The target is a MerR family transcriptional regulator from Leptolyngbya sp. FACHB-261, or possibly one domain of it.

Target sequence: MRQLLQTINPHQFEISLSYLATYLGIPPDLILRFEQWANVLFVHRKDRGGQFISYRNLIYWLEACVQAIRTCSDHQALQELGQLLKHEIERFTYAADTVAYLHRLWQQRKAQLDLDLNLRSFYTPNPQPLTAPQ

Starting minibinder sequence: MLEKIEKLMRQLRTIVEMLRAGNMEVDSNIAGAIYEGIENLLNMLHELVEDPDSGVSDEKGRELWDQMEEIFEQLESLLKEALQ

Predicted structure:
């Protein structure tokens, strides 16, 4: 089964030390290192050892979801992303306003693609009319 | 593909050790992400074994499958305890 994780690809996140320290509520010098593992973020802290953080909890995840919706190029890709998001929300805990926000963005993208398709049907590049005046 | 499988296995094994040590907090989203890792490993192993061009021997495939099953059994037990 395909997962939203593969579309978001957290390995590409440029996670800043300052953001992570603020997220954890600690000074940055308590973070010895962090590593972006395949399914979780690993943080090695001076004050407690290792800690895992779900990528879903980070702002980078929400930003990537928004970007994924906004860059879908056709209806099939958007429908596939919609199914991934539905499966994701069933498996992981998301805030209700985040779910509503992503749903509105998805609908807006669909409407944009619908409009583009309708405009394309009105303006065919180099059309050949079926009538025989030519 | 084999390199990605072996890396994911190492990460999951480290998670097993951290859970056993009792040093990590596990909420439902962390547990979900770990199960997602097992699903990814299963899917990659399935694809590898069924690909006639993979070049992976039957013996190596069996070893990887046995390792994945061991990791899964350990994680399932530990995550169940951690979430109680």
């Amino acid at each position: 089964m395909r997962q939203l994780l593969q579309t978001i690809n957290p390995h590409q996140f440029e996670i800043s030390l300052s953001y992570l320290a603020t997220y954890l509520g600690i000074p940055p010098d308590l973070i010895l290192r962090f590593e972006q593992w395949a399914n979780v973020l690993f943080v090695h802290r001076k004050d407690r050892g290792g800690q895992f953080i779900s990528y879903r909890n980070l702002i980078y995840w929400l930003e990537a979801c928004v970007q994924a919706i906004r860059t879908c190029s056709d209806h099939q890709a958007l429908q596939e992303l919609g199914q991934l998001l539905k499966h994701e929300i069933e498996r992981f805990t998301y805030a209700a306003d985040t779910v509503a926000y992503l749903h509105r963005l998805w609908q807006q993208r669909k409407a944009q693609l619908d409009l583009d398709l309708n405009l394309r049907s009105f303006y065919t590049p180099n059309p050949q009319p079926l009538t025989a005046p030519q | 593909m084999l390199e990605k499988i072996e890396k994911l296995m190492r990460q999951l094994r480290t998670i097993v050790e951290m859970l056993r040590a009792g040093n990590m907090e596990v909420d439902s989203n962390i547990a979900g992400a770990i199960y997602e890792g097992i699903e990814n490993l299963l899917n990659m192993l399935h694809e590898l074994v069924e690909d006639p061009d993979s070049g992976v021997s039957d013996e190596k495939g069996r070893e990887l499958w046995d390792q994945m099953e061991e990791i899964f059994e350990q994680l399932e037990s530990l995550l169940k305890e951690a979430l109680q």

All structures and binding changes described here were computed, not observed in experiments.

## Round 1: I30G

With I30G, the modelled complex seemed far more loosely bound. Ile30, on the binder's second helix, had rested against the target's Phe52, Ile53 and Ser54, and the glycine variant could not be placed reliably. Glycine has no side chain to cover that largely hydrophobic surface and also destabilizes helices, so either effect may have contributed. The starting design remained the baseline.

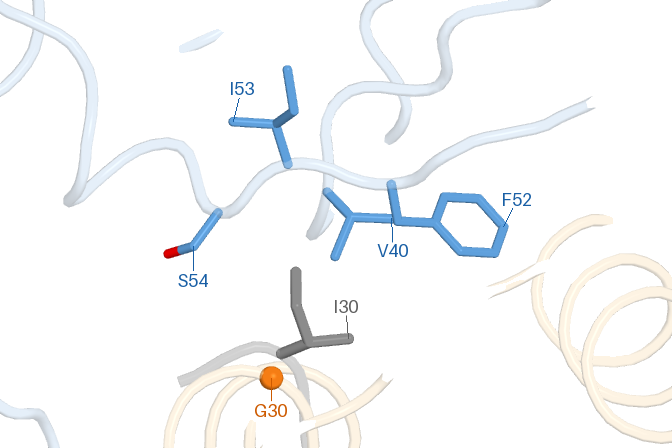
I30G overlaid on the earlier pose, with the old side chain gray, the new residue orange and target Val40, Phe52, Ile53 and Ser54 blue. The close-ups each come from a single predicted structure, whose polar contacts are dashed; the text follows the consensus of the predictions, so the two can differ.

## Round 2: Q11K/N43D

The predicted grip of the Q11K/N43D variant loosened sharply. Gln11, on the binder's first helix, had lain against target Trp37 and hydrogen-bonded to the backbone of target Ala38. Lysine kept only the tryptophan contact. On the second helix, Asn43 had grazed target Met1, whereas aspartate made no lasting contact. The binder also moved on the target. The lost hydrogen bond may have mattered, but the two changes could not be separated, and both were discarded.

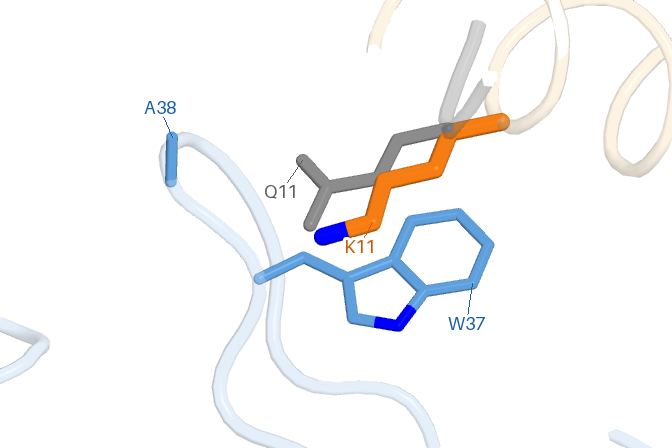
Q11K beside target Trp37 and Ala38.

## Round 3: E36N

The computed binding outlook for E36N was strongly negative. Glu36, on the binder's second helix, had formed a salt bridge with target Arg56, hydrogen-bonded to target Asn39 and Gln3, and touched target Leu5. Asparagine instead lay against the target's Gln3 and Phe92 and hydrogen-bonded to its Arg91, while binder Asn40 picked up the bond to target Asn39. These neutral contacts apparently could not replace the charge pair, so Glu36 stayed.

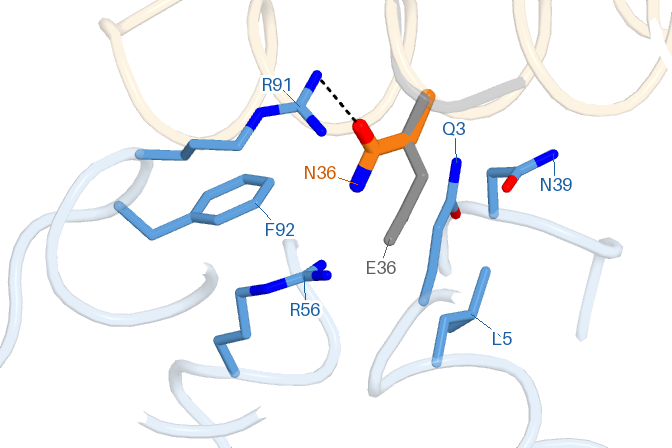
E36N among target Gln3, Leu5, Asn39, Arg56, Arg91 and Phe92.

## Round 4: S28L/E36L

S28L/E36L appeared highly detrimental to predicted binding. No dependable binding arrangement emerged. Ser28, early in the binder's second helix, had only brushed target Thr93, while leucine at 36 could supply neither the charge nor the side-chain hydrogen bonding of glutamate. Round 3 made position 36 the likelier cause, though Leu28 may have contributed. Neither change was kept.

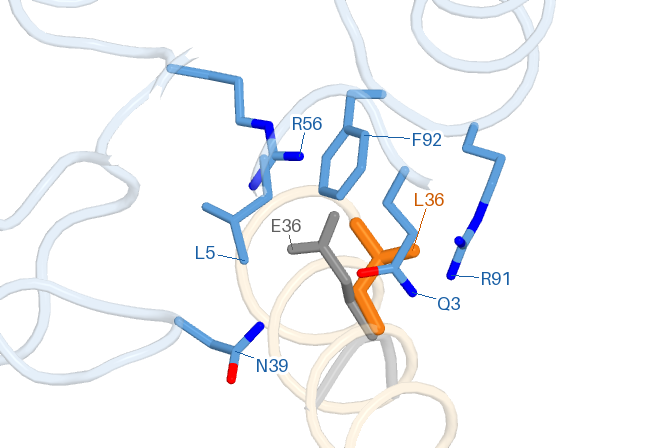
E36L overlaid on the earlier pose, near target Gln3, Leu5, Asn39, Arg56, Arg91 and Phe92.

## Round 5: L8F/E36R

With L8F/E36R, the complex was predicted to be much more loosely bound. Again the binder's placement was uncertain. Leu8, on its first helix, had lightly touched target Ala38 and Asn39. Arginine at 36 put a positive charge where glutamate had paired with target Arg56, making repulsion plausible, although the bulkier Phe8 could also have interfered. The baseline stood.

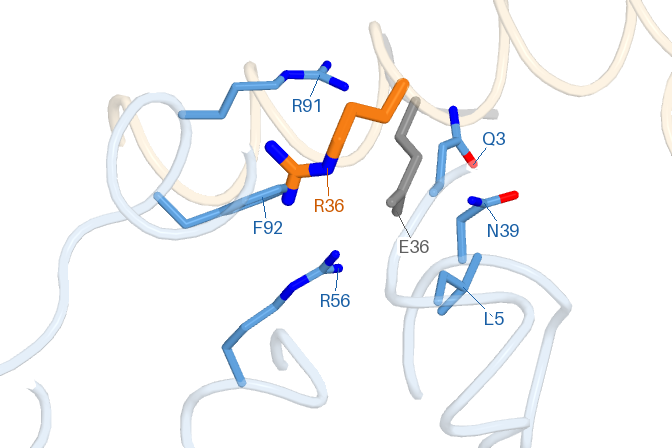
E36R overlaid on the earlier pose, near target Gln3, Leu5, Asn39, Arg56, Arg91 and Phe92.

## Round 6: I30H

The I30H variant's modelled grip loosened greatly. The contacts of binder Ile30 with target Phe52, Ile53 and Ser54 gave way to no trustworthy arrangement. Histidine has bulk, but its ring is flat and polar. Together with round 1, this suggested that the site needed a nonpolar side chain of suitable shape, and the change was dropped.

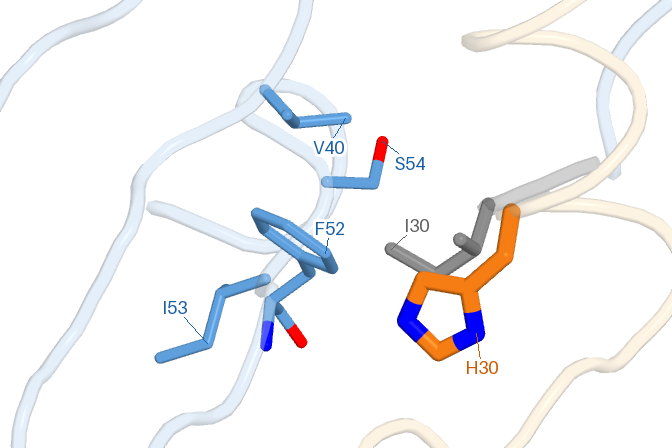
I30H overlaid on the earlier pose, beside target Val40, Phe52, Ile53 and Ser54.

## Round 7: I15P

For I15P, the predicted binding outlook was negative. Ile15, on the binder's first helix, had touched both Trp37 and Phe52 of the target, but proline reached only Phe52. Binder Gln11 also lost its hydrogen bond to the target's Ala38 backbone. Proline lacks the amide hydrogen a helix needs, so local distortion could explain why the effect spread one turn away. Ile15 was retained.

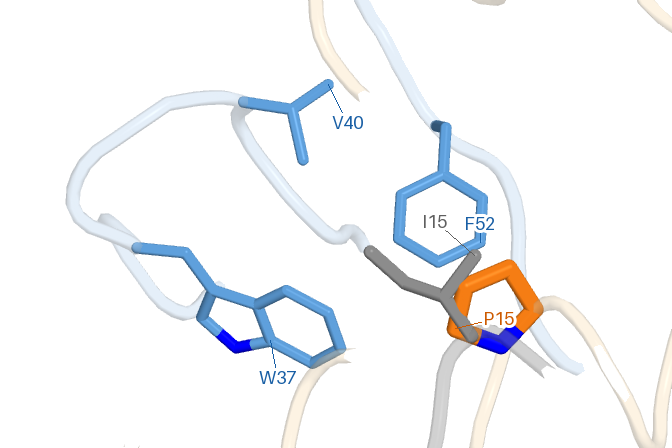
I15P near target Trp37, Val40 and Phe52.

## Round 8: I30L

I30L appeared beneficial to computed binding. Leucine kept the contacts with target Phe52 and Ile53 and reached target Val40 in place of Ser54. Elsewhere, the backbone of binder Asn23 gained a hydrogen bond to target Arg48, and binder Asp27 and Asn29 bonded to target Asn57. Leucine matches isoleucine in size but branches farther from the backbone, which may have seated the helix better and brought these polar partners together. This variant became the baseline.

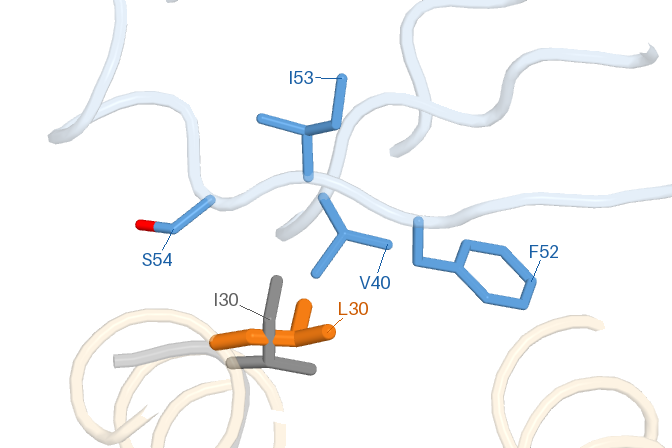
I30L beside target Val40, Phe52, Ile53 and Ser54.

## Round 9: E36Y

With E36Y, the modelled complex seemed much less tightly bound. Tyrosine lay against the target's Gln3, Arg91 and Phe92 and hydrogen-bonded to its His87 and Gln3, but the salt bridge to target Arg56 was gone. So were the bonds that binder Asn23 and Asp27 had just gained. Removing the acid relieved a like-charge approach to target Glu88, yet this seemed poor compensation. The I30L baseline was kept.

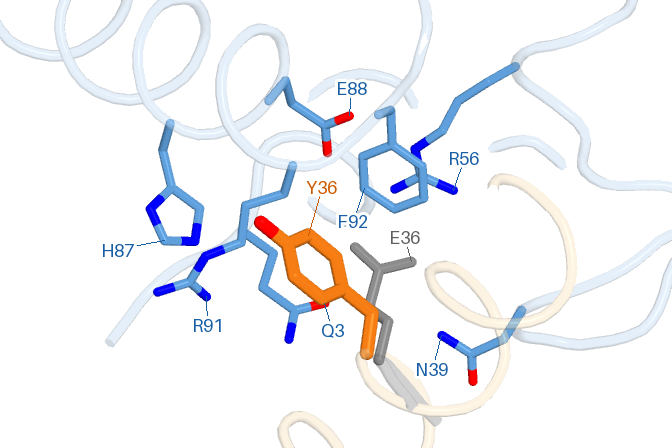
E36Y among target Gln3, Asn39, Arg56, His87, Glu88, Arg91 and Phe92.

## Round 10: E39T

The predicted grip of the E39T variant slackened markedly. Glu39, a turn beyond Glu36 on the binder's second helix, had formed a salt bridge with target Arg91 and a hydrogen bond with target Gln3. Threonine held neither, the binder settled differently, and its Asn40 also let go of Gln3. The short, neutral side chain probably lacked the reach and charge for this site, so Glu39 stayed.

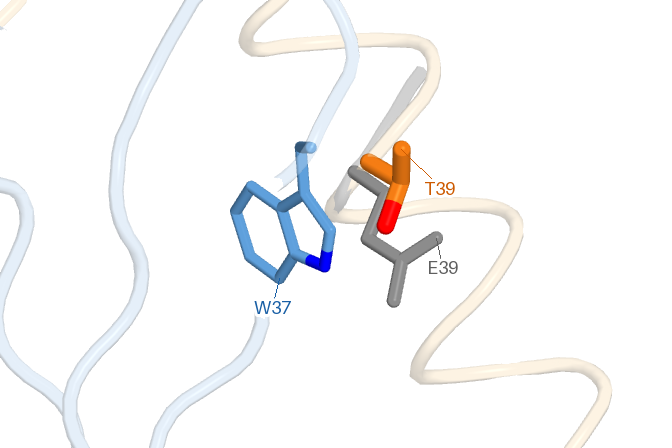
E39T with target Trp37, the old binder overlaid on the new pose.

## Round 11: N23H/A33S

The modelled binding outlook for N23H/A33S was positive. In the binder's loop, histidine preserved the hydrogen bond from position 23 to target Arg48, which used the binder's backbone. On the second helix, Ala33 had only skimmed the target, whereas serine hydrogen-bonded to target Ser54. Binder Glu36 also no longer sat close to target Glu88. A small hydroxyl finding a partner was an attractive explanation, but neither change was tested alone. Both joined I30L in the baseline.

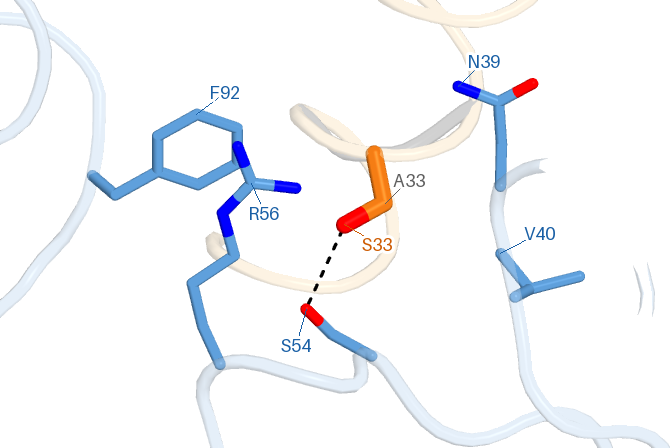
A33S among target Asn39, Val40, Ser54, Arg56 and Phe92.

## Round 12: Q11E/E36D

Q11E/E36D appeared inconsequential for predicted binding. Binder Glu11 kept glutamine's contacts with target Trp37 and Ala38. Asp36 retained the salt bridge to target Arg56 and added one to target Arg91, though it lay near target Glu88. Binder Ser33 gained a bond to Arg56, while binder Glu39 lost Arg91 and binder Asn40 lost target Gln3. Gains and losses may have cancelled, with the preserved negative charge at 36 making the swap tolerable. The baseline was unchanged.

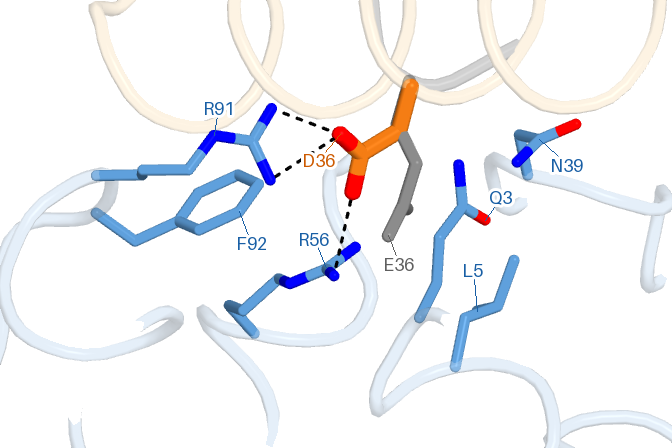
E36D among target Gln3, Leu5, Asn39, Arg56, Arg91 and Phe92.

## Round 13: Q11E/S77K

With Q11E/S77K, the computed complex seemed about as tightly bound as the baseline. Binder Glu11 again lay against target Trp37 and bonded to the backbone of target Ala38. Position 77, on the binder's third helix, had no persistent contact as either serine or lysine. The similar contacts fitted the similar outcome, and neither change was carried forward.

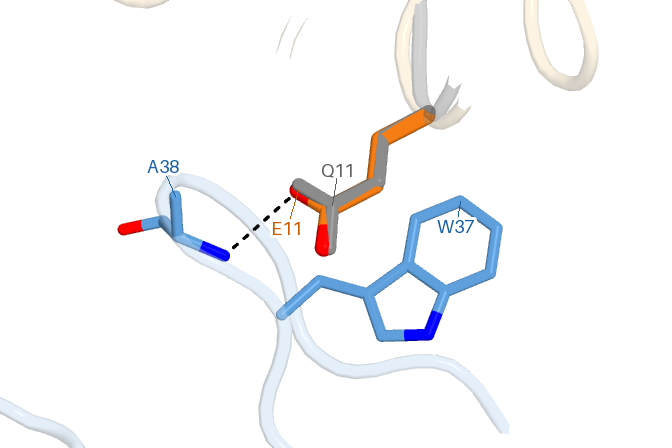
Q11E beside target Trp37 and Ala38.

## Round 14: Q11E

The grip of the variant carrying Q11E alone was predicted to loosen considerably. This time binder Glu11 held neither target Trp37 nor Ala38. The binder also lost hydrogen bonds from His23 to target Arg48, Asp27 to target Asn57, and Asn29 to target Ser54. The contacts did not explain why the same glutamate had been tolerated in both paired changes, so its effect remained uncertain. Gln11 was kept.

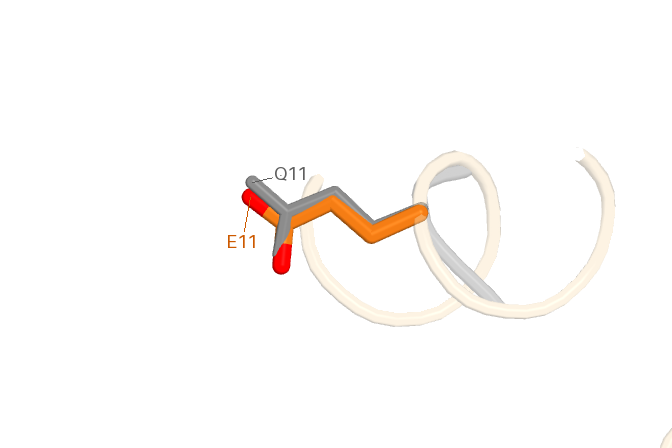
Q11E, the old binder overlaid on the new pose, with no target residue near enough to draw.

## Round 15: E36M

For E36M, the predicted binding outlook was decidedly negative. Binder Glu36 had touched the target's Gln3 and Leu5 and paired with its Arg56, but the methionine variant found no convincing position. Methionine is long and flexible like glutamate, yet uncharged, which strengthened the inference that this site depended on an acid. The change was discarded.

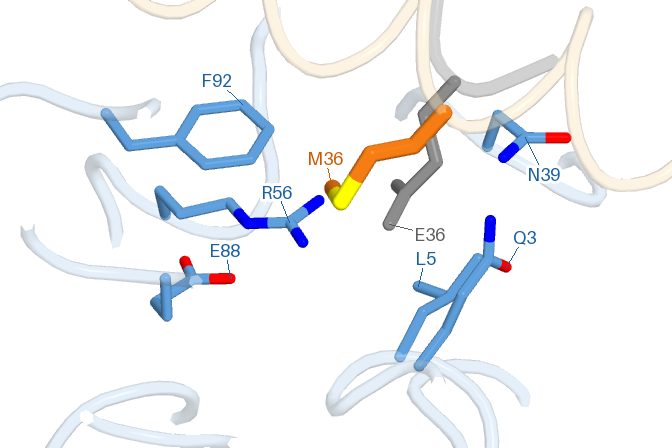
E36M overlaid on the earlier pose, near target Gln3, Leu5, Asn39, Arg56, Glu88 and Phe92.

## Round 16: M9K

M9K appeared to make little difference to modelled binding. Position 9 lies on the binder's first helix, but neither methionine nor lysine engaged the target consistently. The added charge presumably had no partner to attract or repel across the interface, and the baseline stayed as it was.

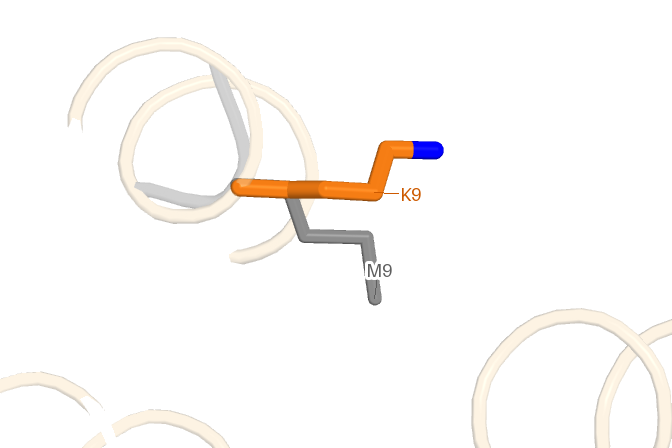
M9K, with no target residue near enough to draw.

## Round 17: S33N/N40S

With S33N/N40S, the predicted complex seemed far more loosely bound. Binder Asn33 kept the hydrogen bond to target Ser54 and added one to the backbone of target Asn39. Farther along the helix, Ser40 lost asparagine's bond to target Gln3. Binder Asp27 and Asn29 also lost their bonds to target Asn57 and Ser54, respectively. Crowding at 33 or insufficient reach at 40 could have been responsible, and both changes were rejected.

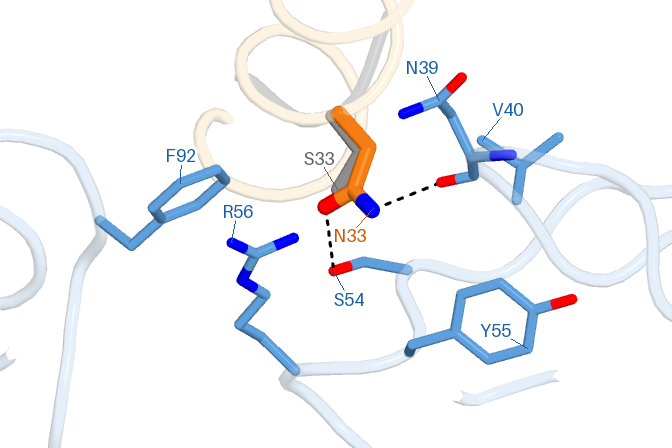
S33N among target Asn39, Val40, Ser54, Tyr55, Arg56 and Phe92.

## Round 18: L30I/E39R

The computed grip of the L30I/E39R variant weakened drastically. It could not be positioned with any certainty. Binder Leu30 had covered target Val40, Phe52, Ile53 and Ser54, and binder Glu39 had paired with target Arg91. Because isoleucine had supported a modelled complex in the starting design, the charge reversal facing Arg91 was the likelier culprit, though it was not isolated. Neither change was kept.

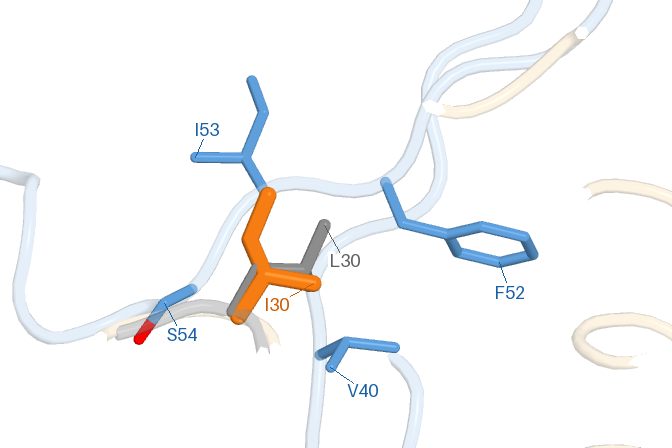
L30I overlaid on the earlier pose, beside target Val40, Phe52, Ile53 and Ser54.

## What the target wants

The best design overall was the round 11 baseline, carrying N23H/I30L/A33S. It was predicted to bind far better than the starting design, and its interface was modelled with confidence.

Final sequence: MLEKIEKLMRQLRTIVEMLRAGHMEVDSNLAGSIYEGIENLLNMLHELVEDPDSGVSDEKGRELWDQMEEIFEQLESLLKEALQ

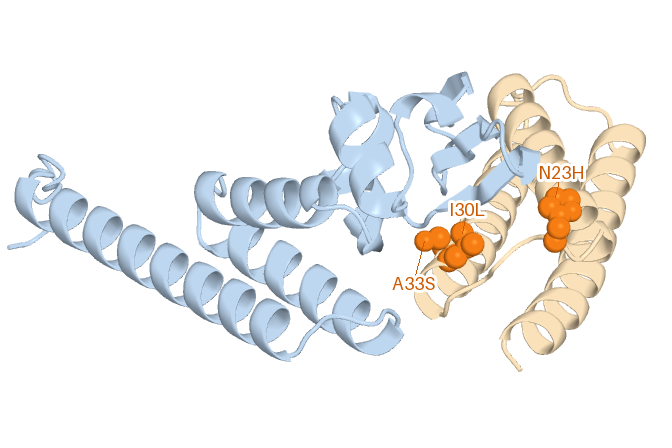
The whole final complex, with the target pale blue, the binder pale orange and side chains that differ from the start as orange spheres.

The predictions favored nonpolar cover for the target's Val40, Phe52 and Ile53. Leucine at binder position 30 did best, isoleucine was workable, and glycine and histidine fared very poorly. The binder's Thr14, Ile15, Met18 and Met24 extended this cover over target Trp37 and Phe52. At binder position 11, glutamine was the safest choice, lying against Trp37 while bonding to the target's Ala38 backbone.

They also favored acids at binder positions 36 and 39, facing target Arg56 and Arg91. Glutamate served at both, and aspartate was tolerated at 36 in a paired change. Between these nonpolar and charged regions, the best model used small polar side chains: the binder's Asp27 and Asn29 bonded to target Asn57, its Ser28 to target Thr93, and its Ser33 to target Ser54. Binder Asn40 held target Gln3, and the backbone of binder His23 held target Arg48, though the individual worth of these bonds was untested.

The predictions argued against proline at binder position 15 and, most consistently, against neutral or positive residues at 36 and 39, even when these made new contacts.